Scientist: A methionine on one of the target's helices lies against a cluster of binder side chains. The target is a four helix bundle protein from Negativicutes, and the design is a 67-residue minibinder.

Target sequence: MSRAATSVASNIAEGQSRGSAKDFIRFLYISNGSVAEIQTQLIICVEYGYLMQEDIDVAMDLAIQTAKMLNSLIKTIKIRNGMK

Starting binder: MSERERQRALEREPKRLLKLLQEKFQDFQDAMDKADEPGADQRIKRALLEWHMVLAEYLEVLEAMAQ

Structure prediction before any mutation:
Amino acid sequence: MSRAATSVASNIAEGQSRGSAKDFIRFLYISNGSVAEIQTQLIICVEYGYLMQEDIDVAMDLAIQTAKMLNSLIKTIKIRNGMK
Amino acid sequence: MSERERQRALEREPKRLLKLLQEKFQDFQDAMDKADEPGADQRIKRALLEWHMVLAEYLEVLEAMAQ
Repeated sequence: MSRAATSVASNIAEGQSRGSAKDFIRFLYISNGSVAEIQTQLIICVEYGYLMQEDIDVAMDLAIQTAKMLNSLIKTIKIRNGMK
Repeated sequence: MSERERQRALEREPKRLLKLLQEKFQDFQDAMDKADEPGADQRIKRALLEWHMVLAEYLEVLEAMAQ
């Protein structure tokens, strides 16, 4: 699980030089997957008592806001480039 | 490092990393607010990469606590 998130960061840095909207959109989709994974892990940690409710509230809000911003950016890039 | 000190560090790590994640999110939001300026795409990618690096560390700590 954590190796997948680390691999995403590495692939982002590696793919940046190719410079296409497709590569940027792929990066943004992978980022959304990482955000969804953190939401799942937070729920599990609260259920097992590793985190306080107030800690999960902050992290969940960040995850929701990040997902909204990523989706909006993906839409903008697709429109700019005539993509579906 | 004693067992007690190790346990206290593990209990503090999620809170420290969450604060850092909030800071990196603010950086990402700031970059998005300037999306129309030259170089915006690179600033957005860098801010999001930094956010992801903190996220990866945060997930590692959560996984370690769940074991």

Colleague: That is target M69, met by the binder's first helix. Structures and outcomes here are all computed, so each verdict rests on a prediction, not an assay. Each step is compared with the template, the best design so far.

Scientist: In that first helix, K15 grazes target D55 and L18 rests on target V58 and A59. Does K15H+L18M make the binder less effective?

Colleague: Yes, it is predicted to be less effective, so the template stays. No reliable pose emerges, leaving no contacts to explain the loss, and neither swap can be singled out.

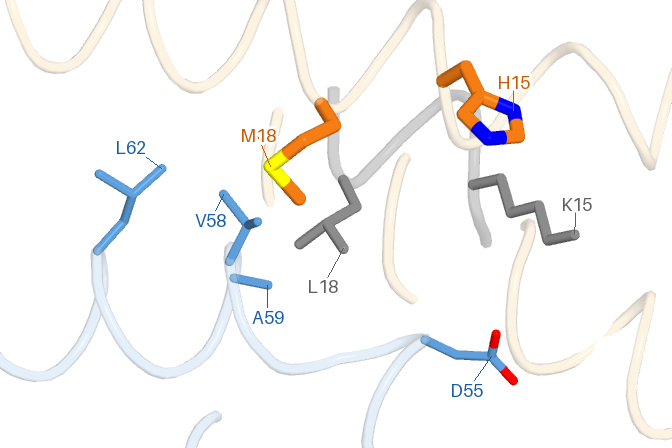
K15H+L18M near target D55, V58, A59 and L62, with old side chains gray, new ones orange and target residues blue. These views use one predicted model apiece and draw its polar contacts as dashes; the description keeps to bonds found in a majority of the models.

Scientist: K45, in the binder's second helix, lies against target Q16 and F24. Does K45G gain or lose affinity?

Colleague: Neither; predicted affinity is conserved, and the template stands. Glycine only brushes target I12 and Q16. The binder shifts, gaining backbone hydrogen bonds to target R80 and Q16 but losing packing around target A59, L62 and T66, perhaps an even trade.

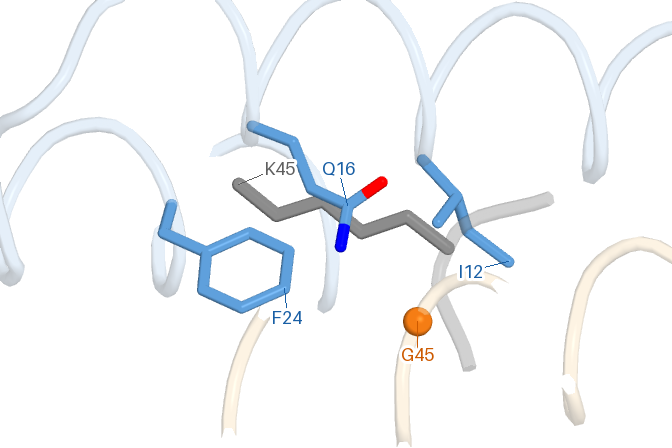
K45G with target I12, Q16 and F24.

Scientist: Second-helix L59 sits on target I38 and Q41, and Q67, at the binder's tail, skims target Y50. Tighter or looser after L59H+Q67V?

Colleague: Neither, really, in the prediction, so both are set aside. In a shifted pose, histidine meets target E37 and I38, and valine still skims Y50. That partly polar patch may suit histidine as well as leucine.

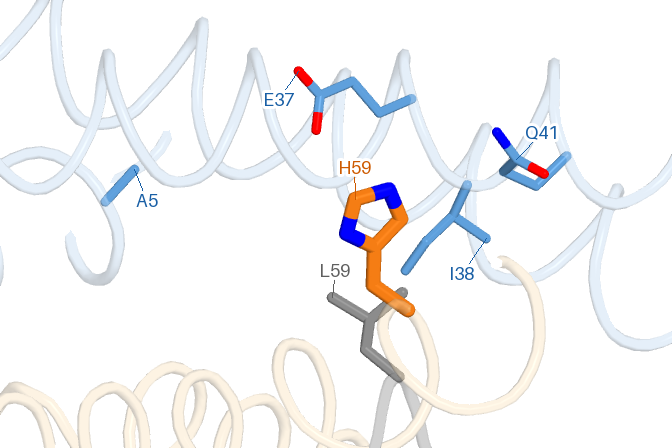
L59H with target A5, E37, I38 and Q41.

Scientist: Back to binder K45, against target Q16 and F24. In what direction, if any, would K45R move binding?

Colleague: Predicted binding stays put, as does the template. Arginine keeps only the F24 contact. Since glycine does equally well, this side chain probably contributes little.

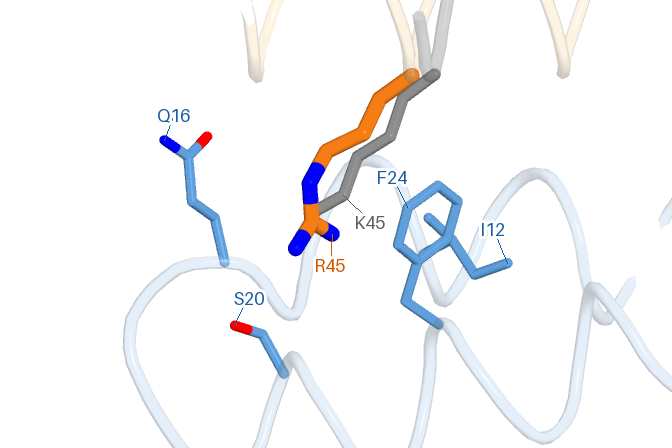
K45R with target I12, Q16, S20 and F24.

Scientist: First-helix P14 hardly reaches target L51, and binder K45 still meets target Q16 and F24. Does P14K+K45G hurt or help?

Colleague: It helps predicted binding and becomes the template. The pose shifts, K14 forms a salt bridge with target D55, and G45 brushes target I12 and Q16. K45G alone is neutral, so the gain likely comes from pairing the new lysine with that acid, at least alongside the glycine.

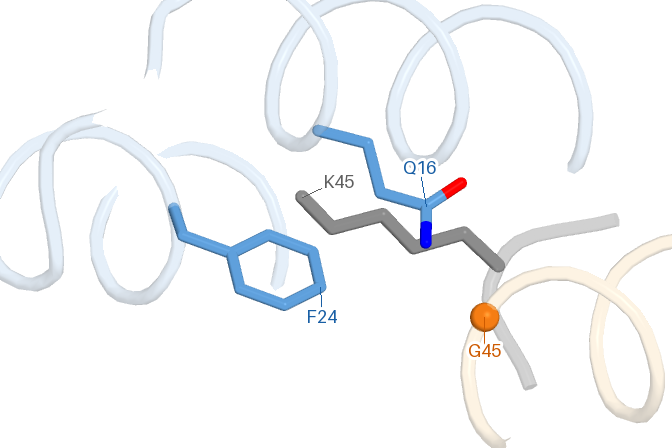
K45G with target Q16 and F24.

Scientist: First-helix F25 now lies on target Q65 and M69, while second-helix M65 grazes target L51 and D55. Is F25Q+M65K worth pursuing?

Colleague: Not for binding, which is predicted to be unchanged; the template holds. Glutamine keeps target Q65 but loses M69, and lysine forms a salt bridge with target D55. The effects may cancel, or both may be small.

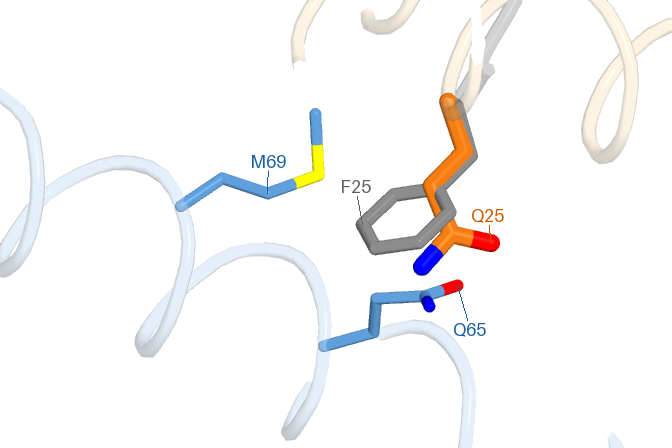
F25Q with target Q65 and M69.

Scientist: A56, in the binder's second helix, lightly touches target S2 and A5. Does A56F make the binder less effective?

Colleague: No, equally effective as modelled, and it is not kept. The ring settles on target A5 while binder E60 loses target S2, so the extra bulk seems to bring no net benefit.

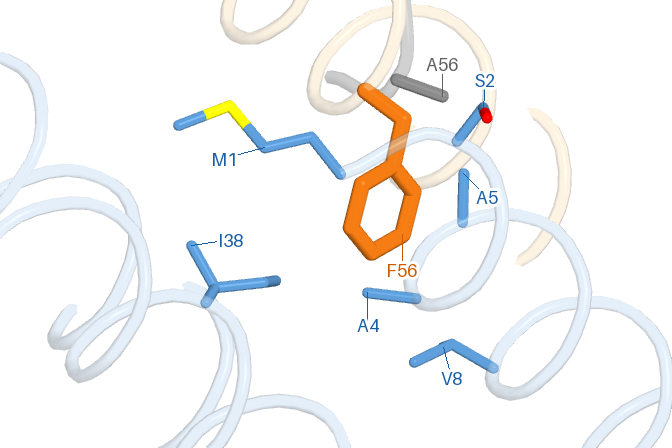
A56F with target M1, S2, A4, A5, V8 and I38.

Scientist: A66 ends that helix, against target L51. Does A66M gain or lose affinity relative to the template?

Colleague: Neither; computed affinity is conserved, so alanine stays. Methionine spans target Y50 and L51, and binder E63 gains a hydrogen bond to target S2. Contacts at this edge may count for little.

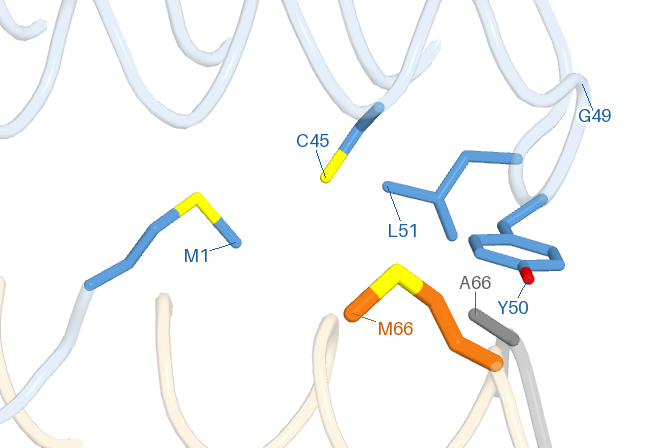
A66M with target M1, C45, G49, Y50 and L51.

Scientist: L21, in the binder's first helix, leans on target L62. Tighter or looser after L21Y?

Colleague: Far looser, by prediction, and the swap is dropped. There is no dependable pose to inspect, so it is only a guess that the large ring lacks room.

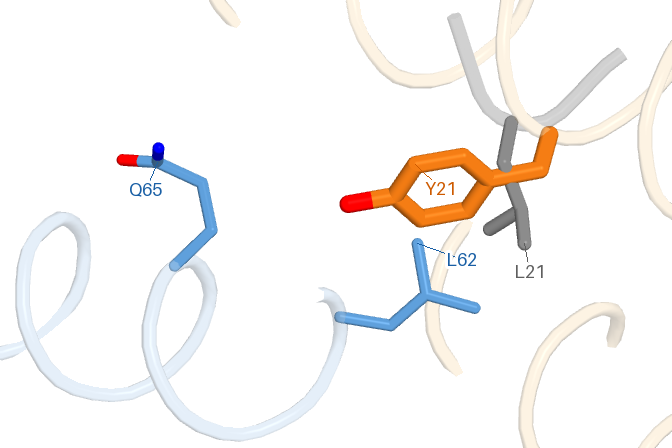
L21Y with target L62 and Q65.

Scientist: Binder M65 makes only glancing contact with target L51 and D55. Which way, if any, would M65R move binding?

Colleague: No direction; predicted binding stays put and methionine remains. Arginine forms a salt bridge with target D55, as lysine does here. Binder K14 already pairs with that acid in the template, so another positive charge may be redundant.

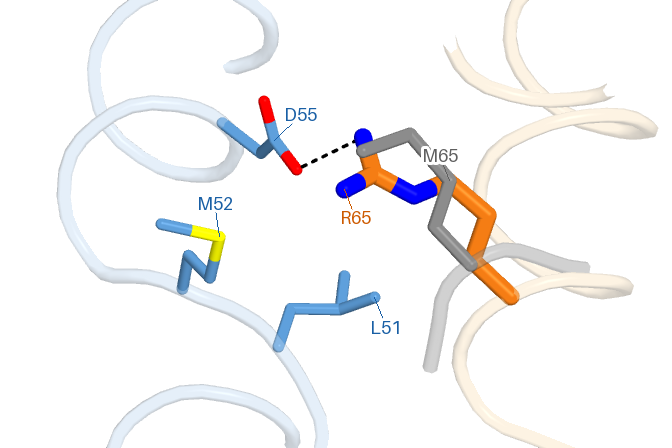
M65R with target L51, M52 and D55.

Scientist: M32, late in the binder's first helix, rests on target S72 and L73. Does M32H hurt or help?

Colleague: Neither, as computed, so the template is unchanged. Histidine hydrogen-bonds to target S72, which plausibly offsets the lost packing.

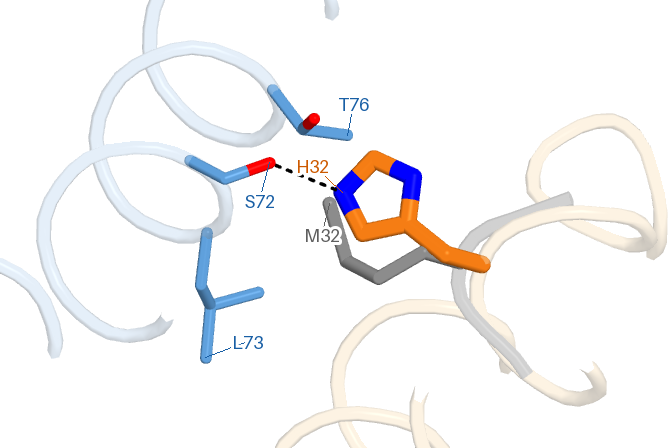
M32H with target S72, L73 and T76.

Scientist: First-helix F28 presses on target M69, and second-helix Q42 just reaches target Q16. Is F28K+Q42W worth pursuing?

Colleague: No, it is predicted to bind worse. Lysine hydrogen-bonds to target T66, tryptophan lies on target Q16, and the shifted pose loses the bond from binder A35's backbone to target R80. Taking an aromatic ring away from methionine may be costly, but either swap could be responsible.

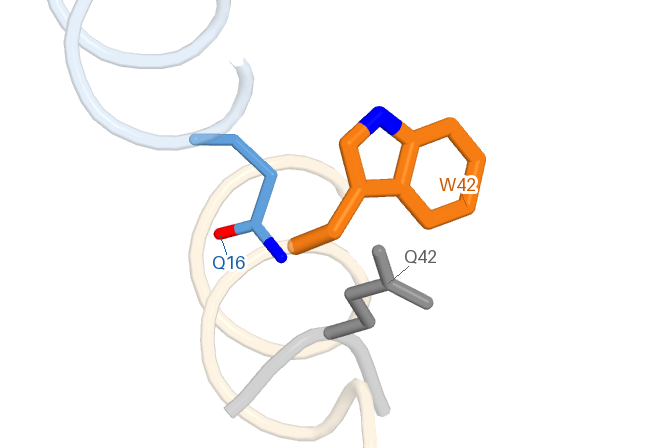
Q42W with target Q16.

Scientist: Return to binder L21, against target L62. Does L21P make the binder less effective?

Colleague: No, it is predicted to be far more effective, and becomes the template. Proline keeps the contact with target L62. Elsewhere, binder D41 gains target F24 and I77, and binder H52 bonds to the backbone of target A5, while some other contacts go. Proline is compact and can bend a helix, so it may improve the fit where tyrosine would crowd it. The local contact alone doesn't explain so large a gain.

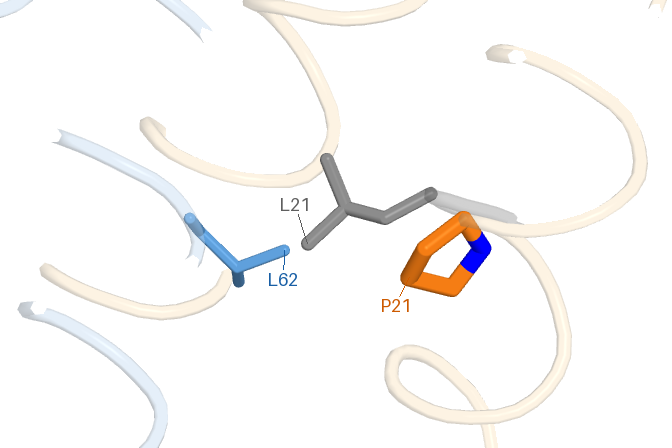
L21P with target L62.

Scientist: In the binder's second helix, L48 nestles among target I12, M69 and L70, and the binder's own L62 meets target L51 and D55. Does L48Y+L62Y gain or lose affinity?

Colleague: It loses a great deal of predicted affinity and is discarded. Y62 keeps the same partners, but Y48 moves to target F27, S31 and V35, bonding to the S31 backbone as the pose shifts. Tyrosine may be too large for the hollow that holds L48, though the swaps are not separated.

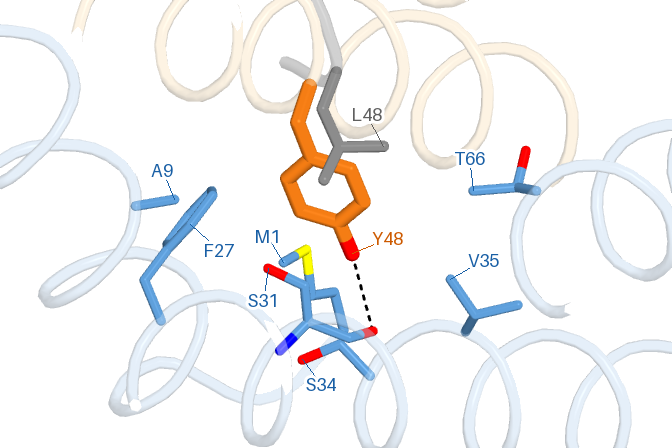
L48Y, with the old binder laid onto the new pose, near target M1, A9, F27, S31, S34, V35 and T66.

Scientist: Binder F25 lies across target Q65 and M69. Tighter or looser after F25K?

Colleague: Neither, really, as modelled, so phenylalanine stays. Lysine touches both residues and hydrogen-bonds to target Q65. Its long carbon chain probably stands in for the ring.

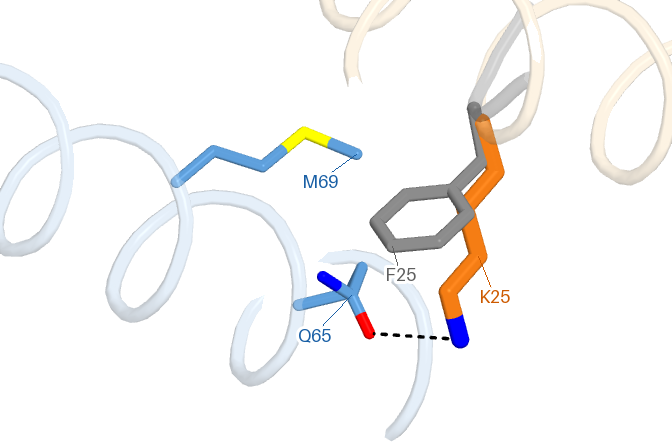
F25K with target Q65 and M69.

Scientist: Binder M32 now rests on target S72. In what direction would M32Y move binding?

Colleague: None is predicted, and the template holds. Tyrosine sits on the same serine, suggesting a tolerant position, as histidine does.

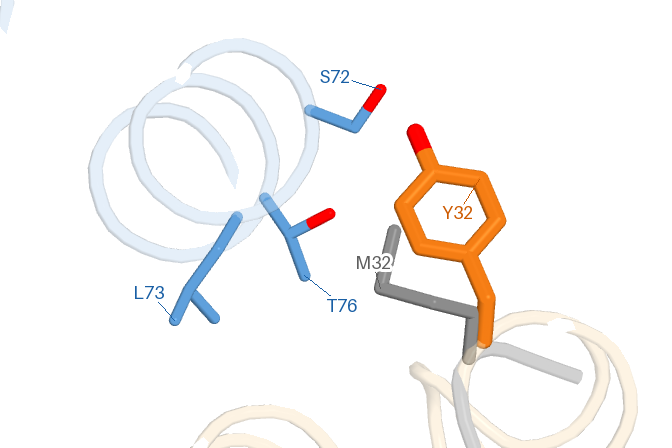
M32Y with target S72, L73 and T76.

Scientist: Second-helix D41 touches target F24 and I77 and forms a salt bridge with target R80. Binder L48 sits among target I12, M69 and L70. Does D41F+L48Q hurt or help?

Colleague: It hurts predicted binding badly and is rejected. Both new side chains keep their packing partners, but the salt bridge disappears and glutamine puts a polar amide among oily residues. Either could account for the loss.

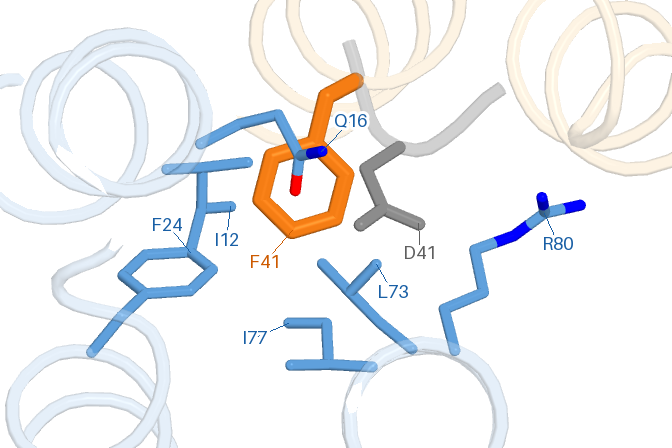
D41F with target I12, Q16, F24, L73, I77 and R80.

Scientist: H52, midway along the binder's second helix, contacts target A5, V8 and A9 and hydrogen-bonds to the A5 backbone. Is H52A worth pursuing?

Colleague: Yes, it is expected to bind better, and becomes the template. Alanine keeps only target A9, but binder A56, Y58 and L59 gain target A5, L62 and M1 respectively, while binder L55 loses target A63. A smaller side chain probably lets the helix settle closer, outweighing the lost hydrogen bond.

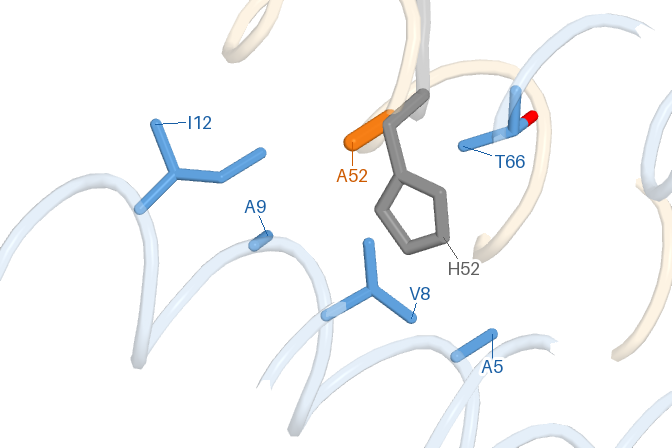
H52A with target A5, V8, A9, I12 and T66.

Scientist: Which variant ranks best overall?

Colleague: The one carrying P14K+L21P+K45G+H52A. It is predicted to bind far better than the start, with a confidently modelled interface.

Its sequence: MSERERQRALEREKKRLLKLPQEKFQDFQDAMDKADEPGADQRIGRALLEWAMVLAEYLEVLEAMAQ

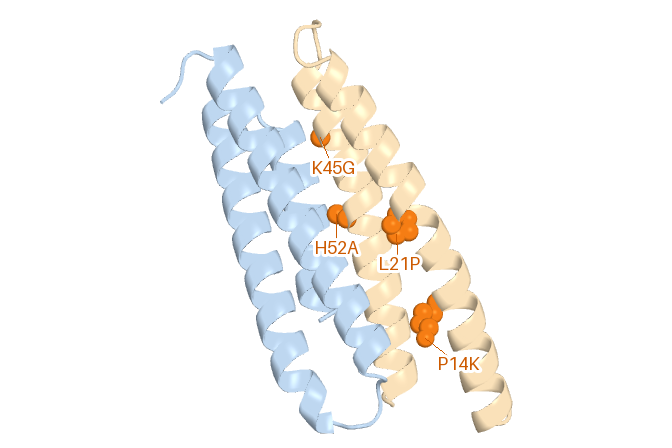
The whole final complex, with the target pale blue, the binder pale orange and side chains that differ from the start as orange spheres.

Scientist: So what does this target want from a binder?

Colleague: The predictions favor a hydrophobic core around target M69, supplied by binder F28, L48 and W51 and extended by binder L49, L55 and Y58. Of these, only F28 and L48 are varied, and only in paired swaps, so the case rests largely on contacts. Complementary charges flank that core, with binder K14 facing target D55 and binder D41 facing target R80.

They also favor compact residues at binder positions 21 and 52: proline against target L62, and alanine against target A9. Binder positions 25, 32, 45, 56, 65 and 66 accept the alternatives tried without a clear gain. The predictions argue against tyrosine at 21 and, less surely because those swaps come in pairs, against a bulky or polar residue at 48, losing the ring at 28 or the acid at 41, or altering K15 and L18 together.